# Reshaping a minibinder against HmoA

A phenylalanine sits on a helix of HmoA, a heme-degrading monooxygenase from Luteibacter, with alanines and a serine for neighbors. Our 69-residue minibinder lays its second helix against this patch, while the following loop reaches toward a nearby strand. All structures and binding effects here, however plausible, are computed rather than measured.

Target sequence: MTTPSDPNDSPTPPTPAPGFAVIYRWRIHAGREADFVAAWSRITGLLKSERGSLGARLHRGQDGIWYSYAQWSTEAARAEAFSLGPVDEAAQAVMKDAIAESFPEIPLEPVVDLLIRA

Starting binder: MRRYSREAVEEAERIVERYLEKARREGLSREDLVEVYEELMRVGSPGQMFDDLPPKILRRLEELRRRAR

Predicted complex (target, then binder):
């Protein structure tokens, strides 16, 4: 049996699994992908730093659809974040203008998190 | 292409109207506003931006945000 030397040791304990996650899906206008990535990155960064987002990852699918995976502590926390309005109106306008098509979100209940952390 | 079904849009409108009626009658709290967003997310896919809702509903959401205390 192995006992940790100090429960208050400097190593950070694993972050609890988020209580809510969601996949967003978009098609982006040809030629507007860089604008979309920049606007998405700015909005997501602000959601992370100011509105309680637990982070997100953006993916370009091989099917031509773009996928964002985003995490929150709870669905209510996401609702509160969006209830405050846009984090950056100009960035939101750019992101909206770049989007050719939005698909229904896919809400998720996180069950296990084995992602590698940087 | 359409991002919300007609049923989802109709339900979203009913939700927003119900809370506007509450706001006029007794005011609207921040907790009420969070409930509005929770309910709207269950109706369909408002997406990360909510900009995908019809403009009529977006204007009413803006009014709810202004009223929330």
């Amino acid at each position: 049996m192995t006992t940790p030397s100090d429960p208050n040791d400097s190593p950070t304990p694993p972050t609890p699994a988020p209580g809510f996650a969601v996949i967003y899906r978009w098609r982006i206008h040809a030629g507007r992908e860089a604008d979309f990535v920049a606007a998405w990155s700015r909005i997501t960064g602000l959601l992370k730093s100011e509105r309680g987002s637990l982070g997100a990852r953006l993916h370009r699918g091989q099917d031509g659809i773009w996928y964002s995976y985003a995490q929150w502590s709870t669905e209510a926390a996401r609702a509160e974040a969006f209830s405050l309005g846009p984090v950056d109106e100009a960035a939101q306008a750019v992101m909206k203008d770049a989007i050719a098509e939005s698909f229904p979100e896919i809400p998720l209940e996180p069950v296990v998190d084995l992602l590698i952390r940087a | 292409m359409r991002r919300y079904s007609r049923e989802a849009v109709e339900e979203a409108e009913r939700i927003v109207e119900r809370y506007l009626e509450k706001a006029r009658r007794e005011g609207l709290s921040r907790e009420d506003l969070v409930e509005v967003y929770e309910e709207l997310m269950r109706v369909g896919s408002p997406g990360q931006m909510f900009d995908d809702l019809p403009p009529k509903i977006l204007r009413r959401l803006e009014e709810l945000r202004r009223r929330a205390r």

Each mutant makes substitutions in the binder and is compared with the best design so far.

## S45P/P46Y

In the binder's loop, S45 rests on target P104 and E105, while P46 grazes E105. Is S45P/P46Y an upgrade or a downgrade? A predicted upgrade, and both substitutions are kept.

P45 makes a backbone-to-backbone hydrogen bond with target E105, and Y46 meets target S102. Proline may steady the loop while tyrosine adds surface, though their contributions cannot be separated.

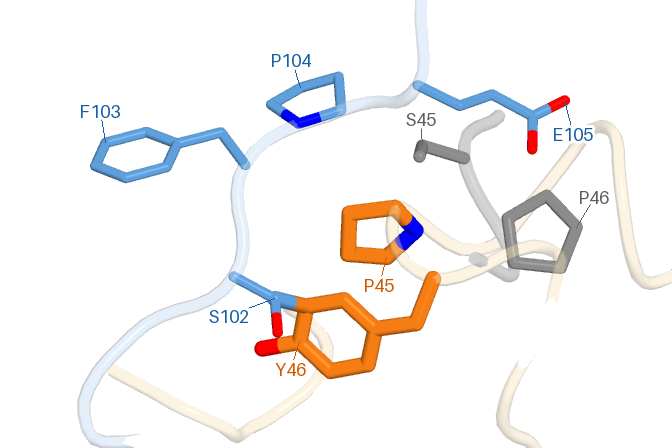
S45P/P46Y beside target S102, F103, P104 and E105, with old side chains gray, new ones orange and target residues blue. Dashes in these pictures mark polar contacts in a single prediction; the text goes by what most predictions agree on, which may be fewer bonds.

## L33F/E38I

On binder helix 2, L33 touches target S83, and E38 touches target A76 and A79. Is binding impaired by L33F/E38I? Yes, it is predicted to suffer.

I38 reaches target E75 and A79, but F33 has no lasting contact, suggesting that the ring fits less well than leucine.

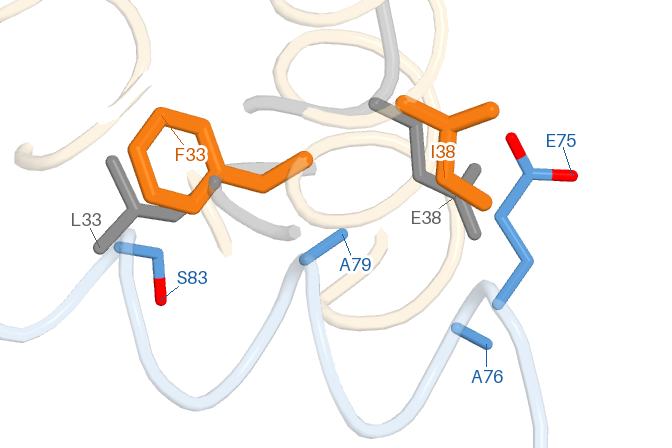
L33F/E38I near target E75, A76, A79 and S83.

## E38I/Q48F

Binder E38 lies on those same alanines, and loop residue Q48 on target Y24 and F82. If the binder carried E38I/Q48F, would binding get stronger? No, it is expected to weaken greatly.

No reliable bound arrangement emerges, so contacts cannot explain why.

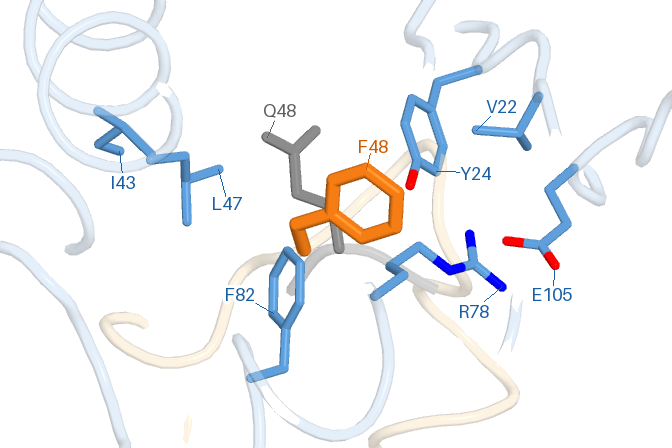
Q48F overlaid on the earlier pose, among target V22, Y24, I43, L47, R78, F82 and E105.

## V34I/E38I

Binder V34 touches target A79 and E80, one helical turn from E38 and its alanine contacts. Is V34I/E38I a step up or down? A large predicted step down.

The pose is uncertain. Neighboring isoleucines might crowd the helix face, but that is conjecture.

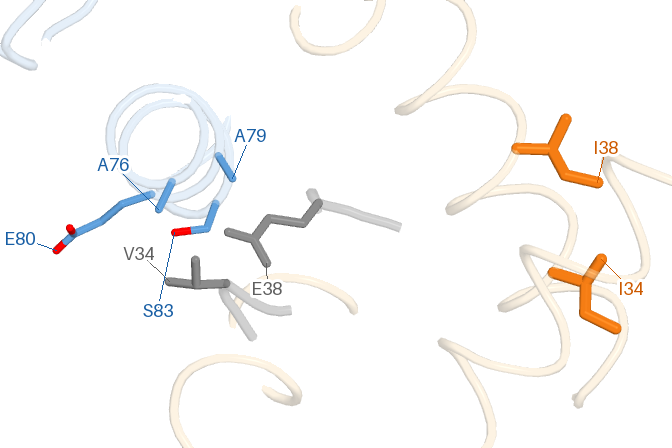
V34I/E38I overlaid on the earlier pose, near target A76, A79, E80 and S83.

## E38I/G44L

Binder E38 faces target A76 and A79, while G44 has no regular partner. Does E38I/G44L impair binding? Not at all; predicted binding improves, and both substitutions carry forward.

I38 covers target E75, A76 and A79, and L44 stays off the target. Isoleucine plausibly suits the alanines, but every earlier mutant containing it lost ground, so L44 may matter indirectly.

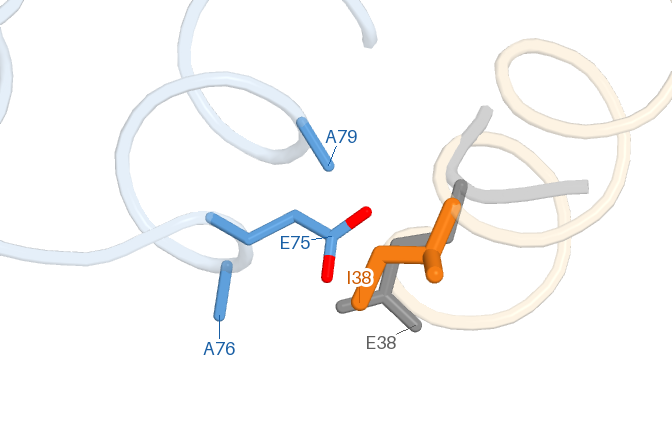
E38I against target E75, A76 and A79.

## R30Y/M41Y

On helix 2, R30 hydrogen-bonds to target S83 and M41 leans on target F82. Would R30Y/M41Y strengthen binding? No, modelled binding weakens instead.

Y30 loses the hydrogen bond, and Y41 trades F82 for target R78. Either change could be responsible.

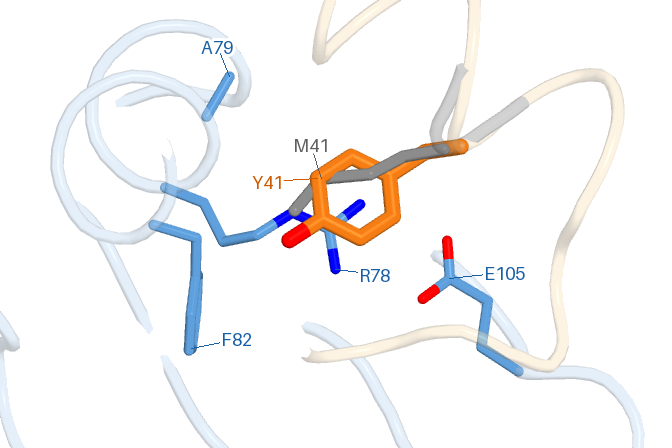
M41Y near target R78, A79, F82 and E105.

## V34Y/Y37S

Binder V34 now touches target A76 and E80, while its helix neighbor Y37 spans target A79, F82 and S83. Is V34Y/Y37S an upgrade or a downgrade? A severe predicted downgrade.

Y34 only skims the alanines, and S37 loses contact. Serine is probably too small to replace the ring.

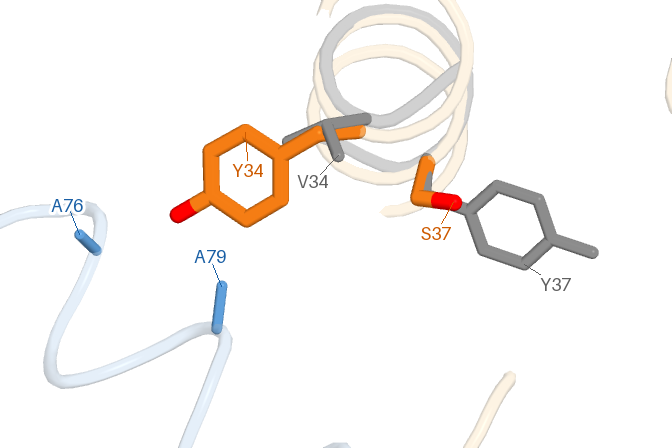
V34Y/Y37S near target A76 and A79, with the old binder overlaid on the new pose.

## P45A/R65L

Binder P45 touches target P104 and bonds to the E105 backbone; R65, on helix 3, brushes target S83 and G85. Is binding impaired by P45A/R65L? Yes, badly, according to the prediction.

The binder cannot be placed with confidence. A looser loop is one possible cause.

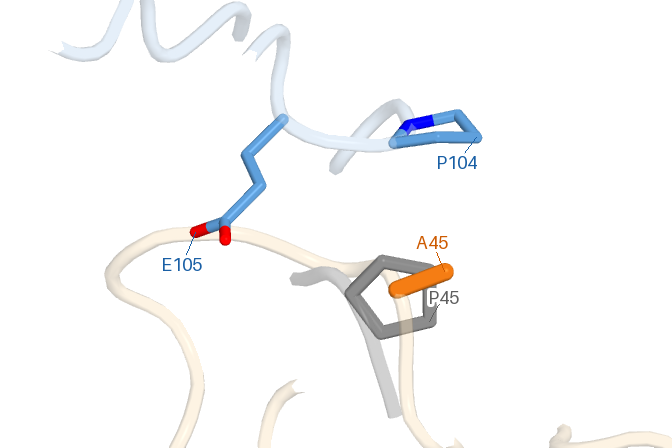
P45A overlaid on the earlier pose, beside target P104 and E105.

## M1Q/Y37A

The binder's N-terminal M1 grazes target A100, and Y37 covers target A79, F82 and S83. Would M1Q/Y37A bind more strongly? No, it is predicted to bind far more weakly.

Q1 remains marginal, while A37 keeps only A79. The missing ring is again the likelier cause.

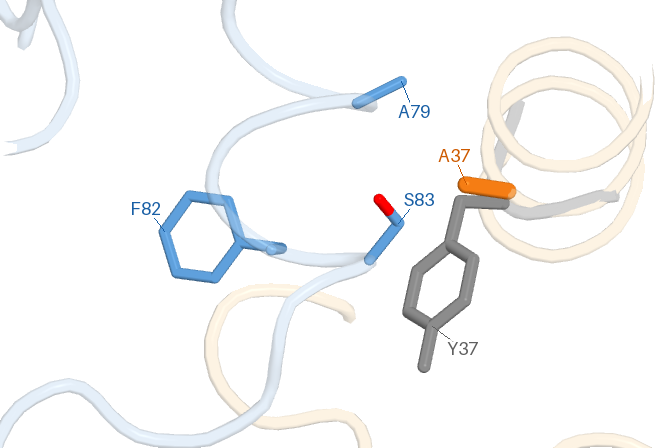
Y37A facing target A79, F82 and S83.

## R30N/D51W

Binder R30 bonds to target S83, and loop residue D51 forms a salt bridge with target K96. Is R30N/D51W a gain or a loss? A large predicted loss.

W51 lies against target Q92, M95 and K96, but both polar links vanish. The added bulk apparently cannot compensate.

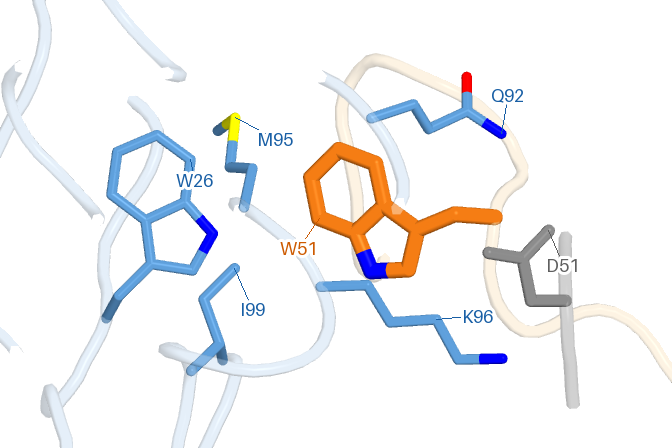
D51W among target W26, Q92, M95, K96 and I99.

## L33R/Q48R

Binder L33 rests on target S83, while Q48 now only brushes target Y24 and F82. Does L33R/Q48R impair binding? Yes, computed binding declines.

R33 hydrogen-bonds to S83, and R48 contacts both rings and bonds to target T44. These gains don't explain the result, though partly burying charges may be costly.

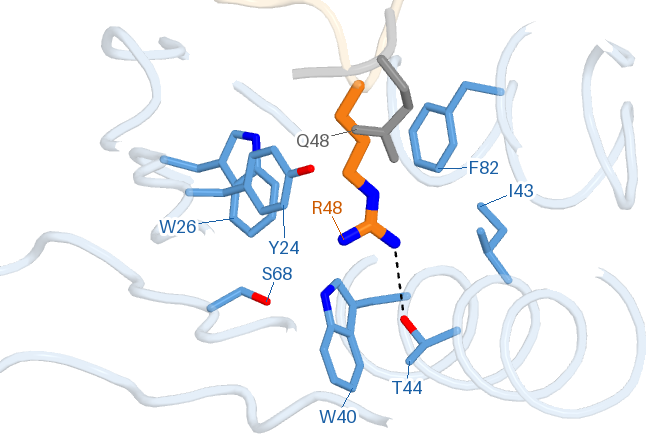
Q48R among target Y24, W26, W40, I43, T44, S68 and F82.

## L33F/R42H

On helix 2, L33 meets target S83 and R42 forms a salt bridge with target E75. With L33F/R42H, would binding get stronger? No, it is expected to fall sharply.

F33 retains S83, and H42 hydrogen-bonds to E75. Mostly neutral histidine may be a poor substitute for arginine's charge.

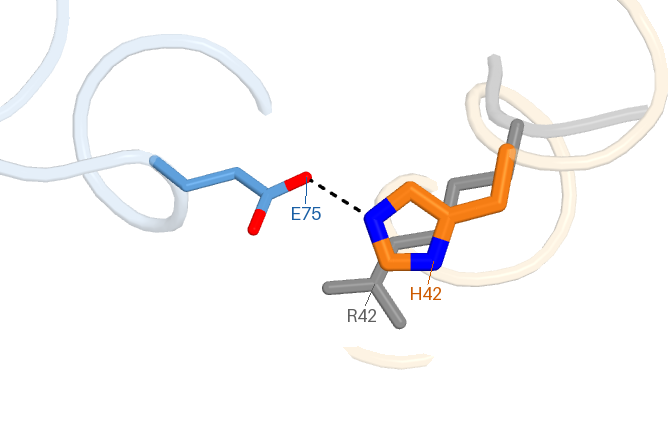
R42H beside target E75.

## R30L/L33S

Binder R30 and L33 both engage target S83. Is R30L/L33S an upgrade or a downgrade? A major predicted downgrade.

Neither replacement holds on to the target, and the binder shifts, suggesting that the original pair helps position the helix.

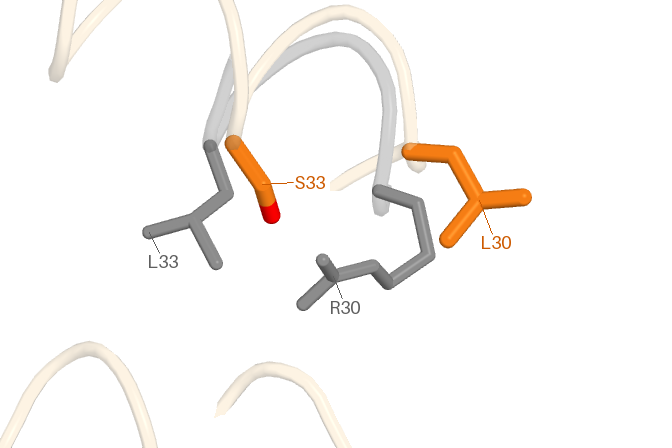
R30L/L33S with the old binder overlaid on the new pose and no target residue near enough to draw.

## L33K/R65K

Binder L33 sits against target S83, and R65 lightly touches target S83 and G85. Is binding impaired by L33K/R65K? Yes, predicted binding drops steeply.

Neither lysine finds a stable partner, and binder Y37 slips off target F82, which may compound the damage.

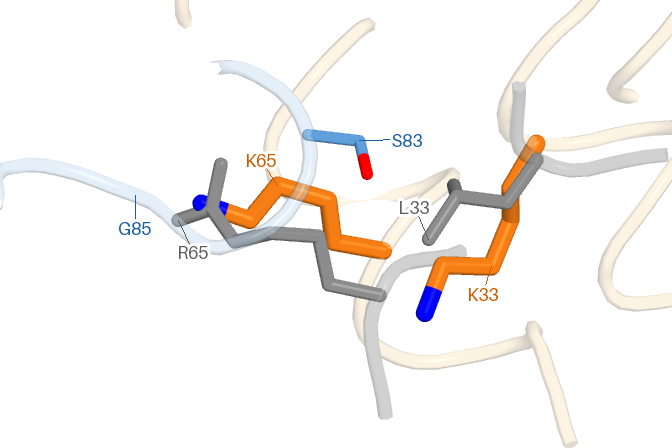
L33K/R65K near target S83 and G85.

## V34M/M41W

Binder V34 contacts target A76 and E80, and M41 contacts target F82. Would V34M/M41W tighten binding? No, it is predicted to loosen it.

M34 meets target A79 and E80, and W41 spreads over target R78, A79 and F82. Binder I38 loses target A76, so the extra bulk may disturb the fit.

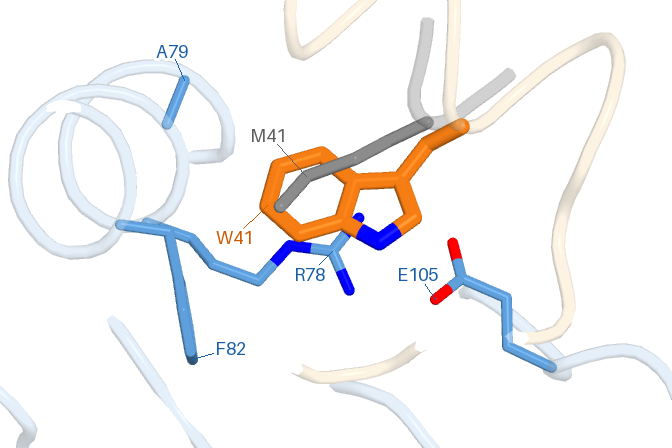
M41W beside target R78, A79, F82 and E105.

## A8Q/Q48N

A8, on binder helix 1, has no consistent target contact, and Q48 skims target Y24 and F82. Is A8Q/Q48N a step up or down? A predicted step up, and both substitutions stay.

N48 settles against F82, binder M49 gains target K96, and Q8 remains outside the interface. The shorter amide may fit better, although Q8 could contribute indirectly.

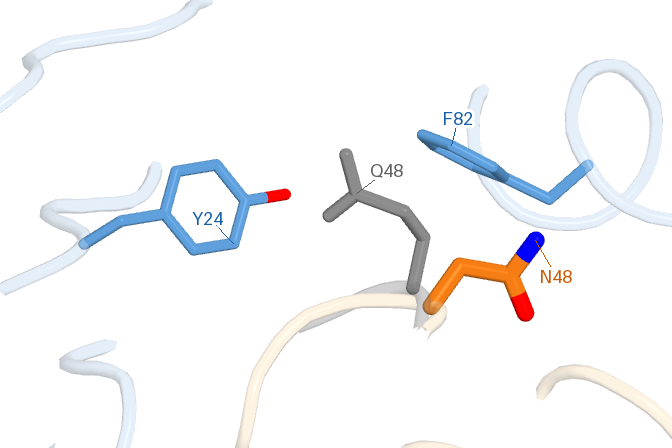
Q48N beside target Y24 and F82.

## L33F/V34I

Binder L33 touches target S83, and V34 touches target A76 and E80. Does L33F/V34I impair binding? Yes, modelled binding weakens.

Both positions keep their partners, while binder M49 loses target K96 and R65 gains a hydrogen bond to the S83 backbone. The contacts offer no clear explanation.

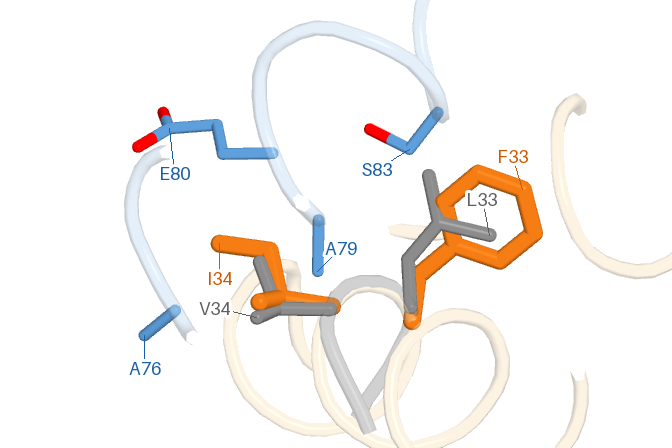
L33F/V34I against target A76, A79, E80 and S83.

## What the predictions favor

The best design overall carries A8Q/E38I/G44L/S45P/P46Y/Q48N. It is predicted to bind far better than the starting design, with a confidently modelled interface.

Final binder: MRRYSREQVEEAERIVERYLEKARREGLSREDLVEVYIELMRVLPYGNMFDDLPPKILRRLEELRRRAR

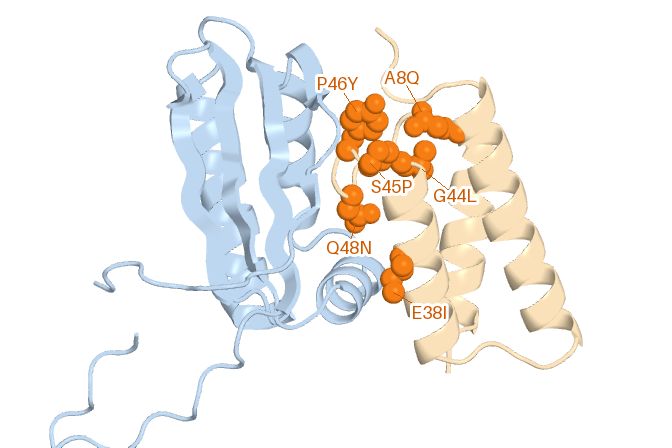
The final complex, with the target pale blue, the binder pale orange and substituted side chains as orange spheres.

The predictions favor a binder helix with aromatic Y37 across target A79, F82 and S83, surrounded by moderately sized hydrophobic residues: L33, V34, I38 and M41. Polar links border this patch, joining binder R30 to target S83, R42 to target E75 and D51 to target K96. In the loop, they favor proline at 45 against the target's E105 backbone, tyrosine at 46 along target S102 to P104, and a short amide at 48 beside F82.

Because substitutions came in pairs, single-position lessons remain inferences. Still, the predictions argue against shrinking Y37, enlarging positions 33, 34, 41 or 48, putting charge at 33, or giving up the bordering polar links, even in exchange for more contact elsewhere.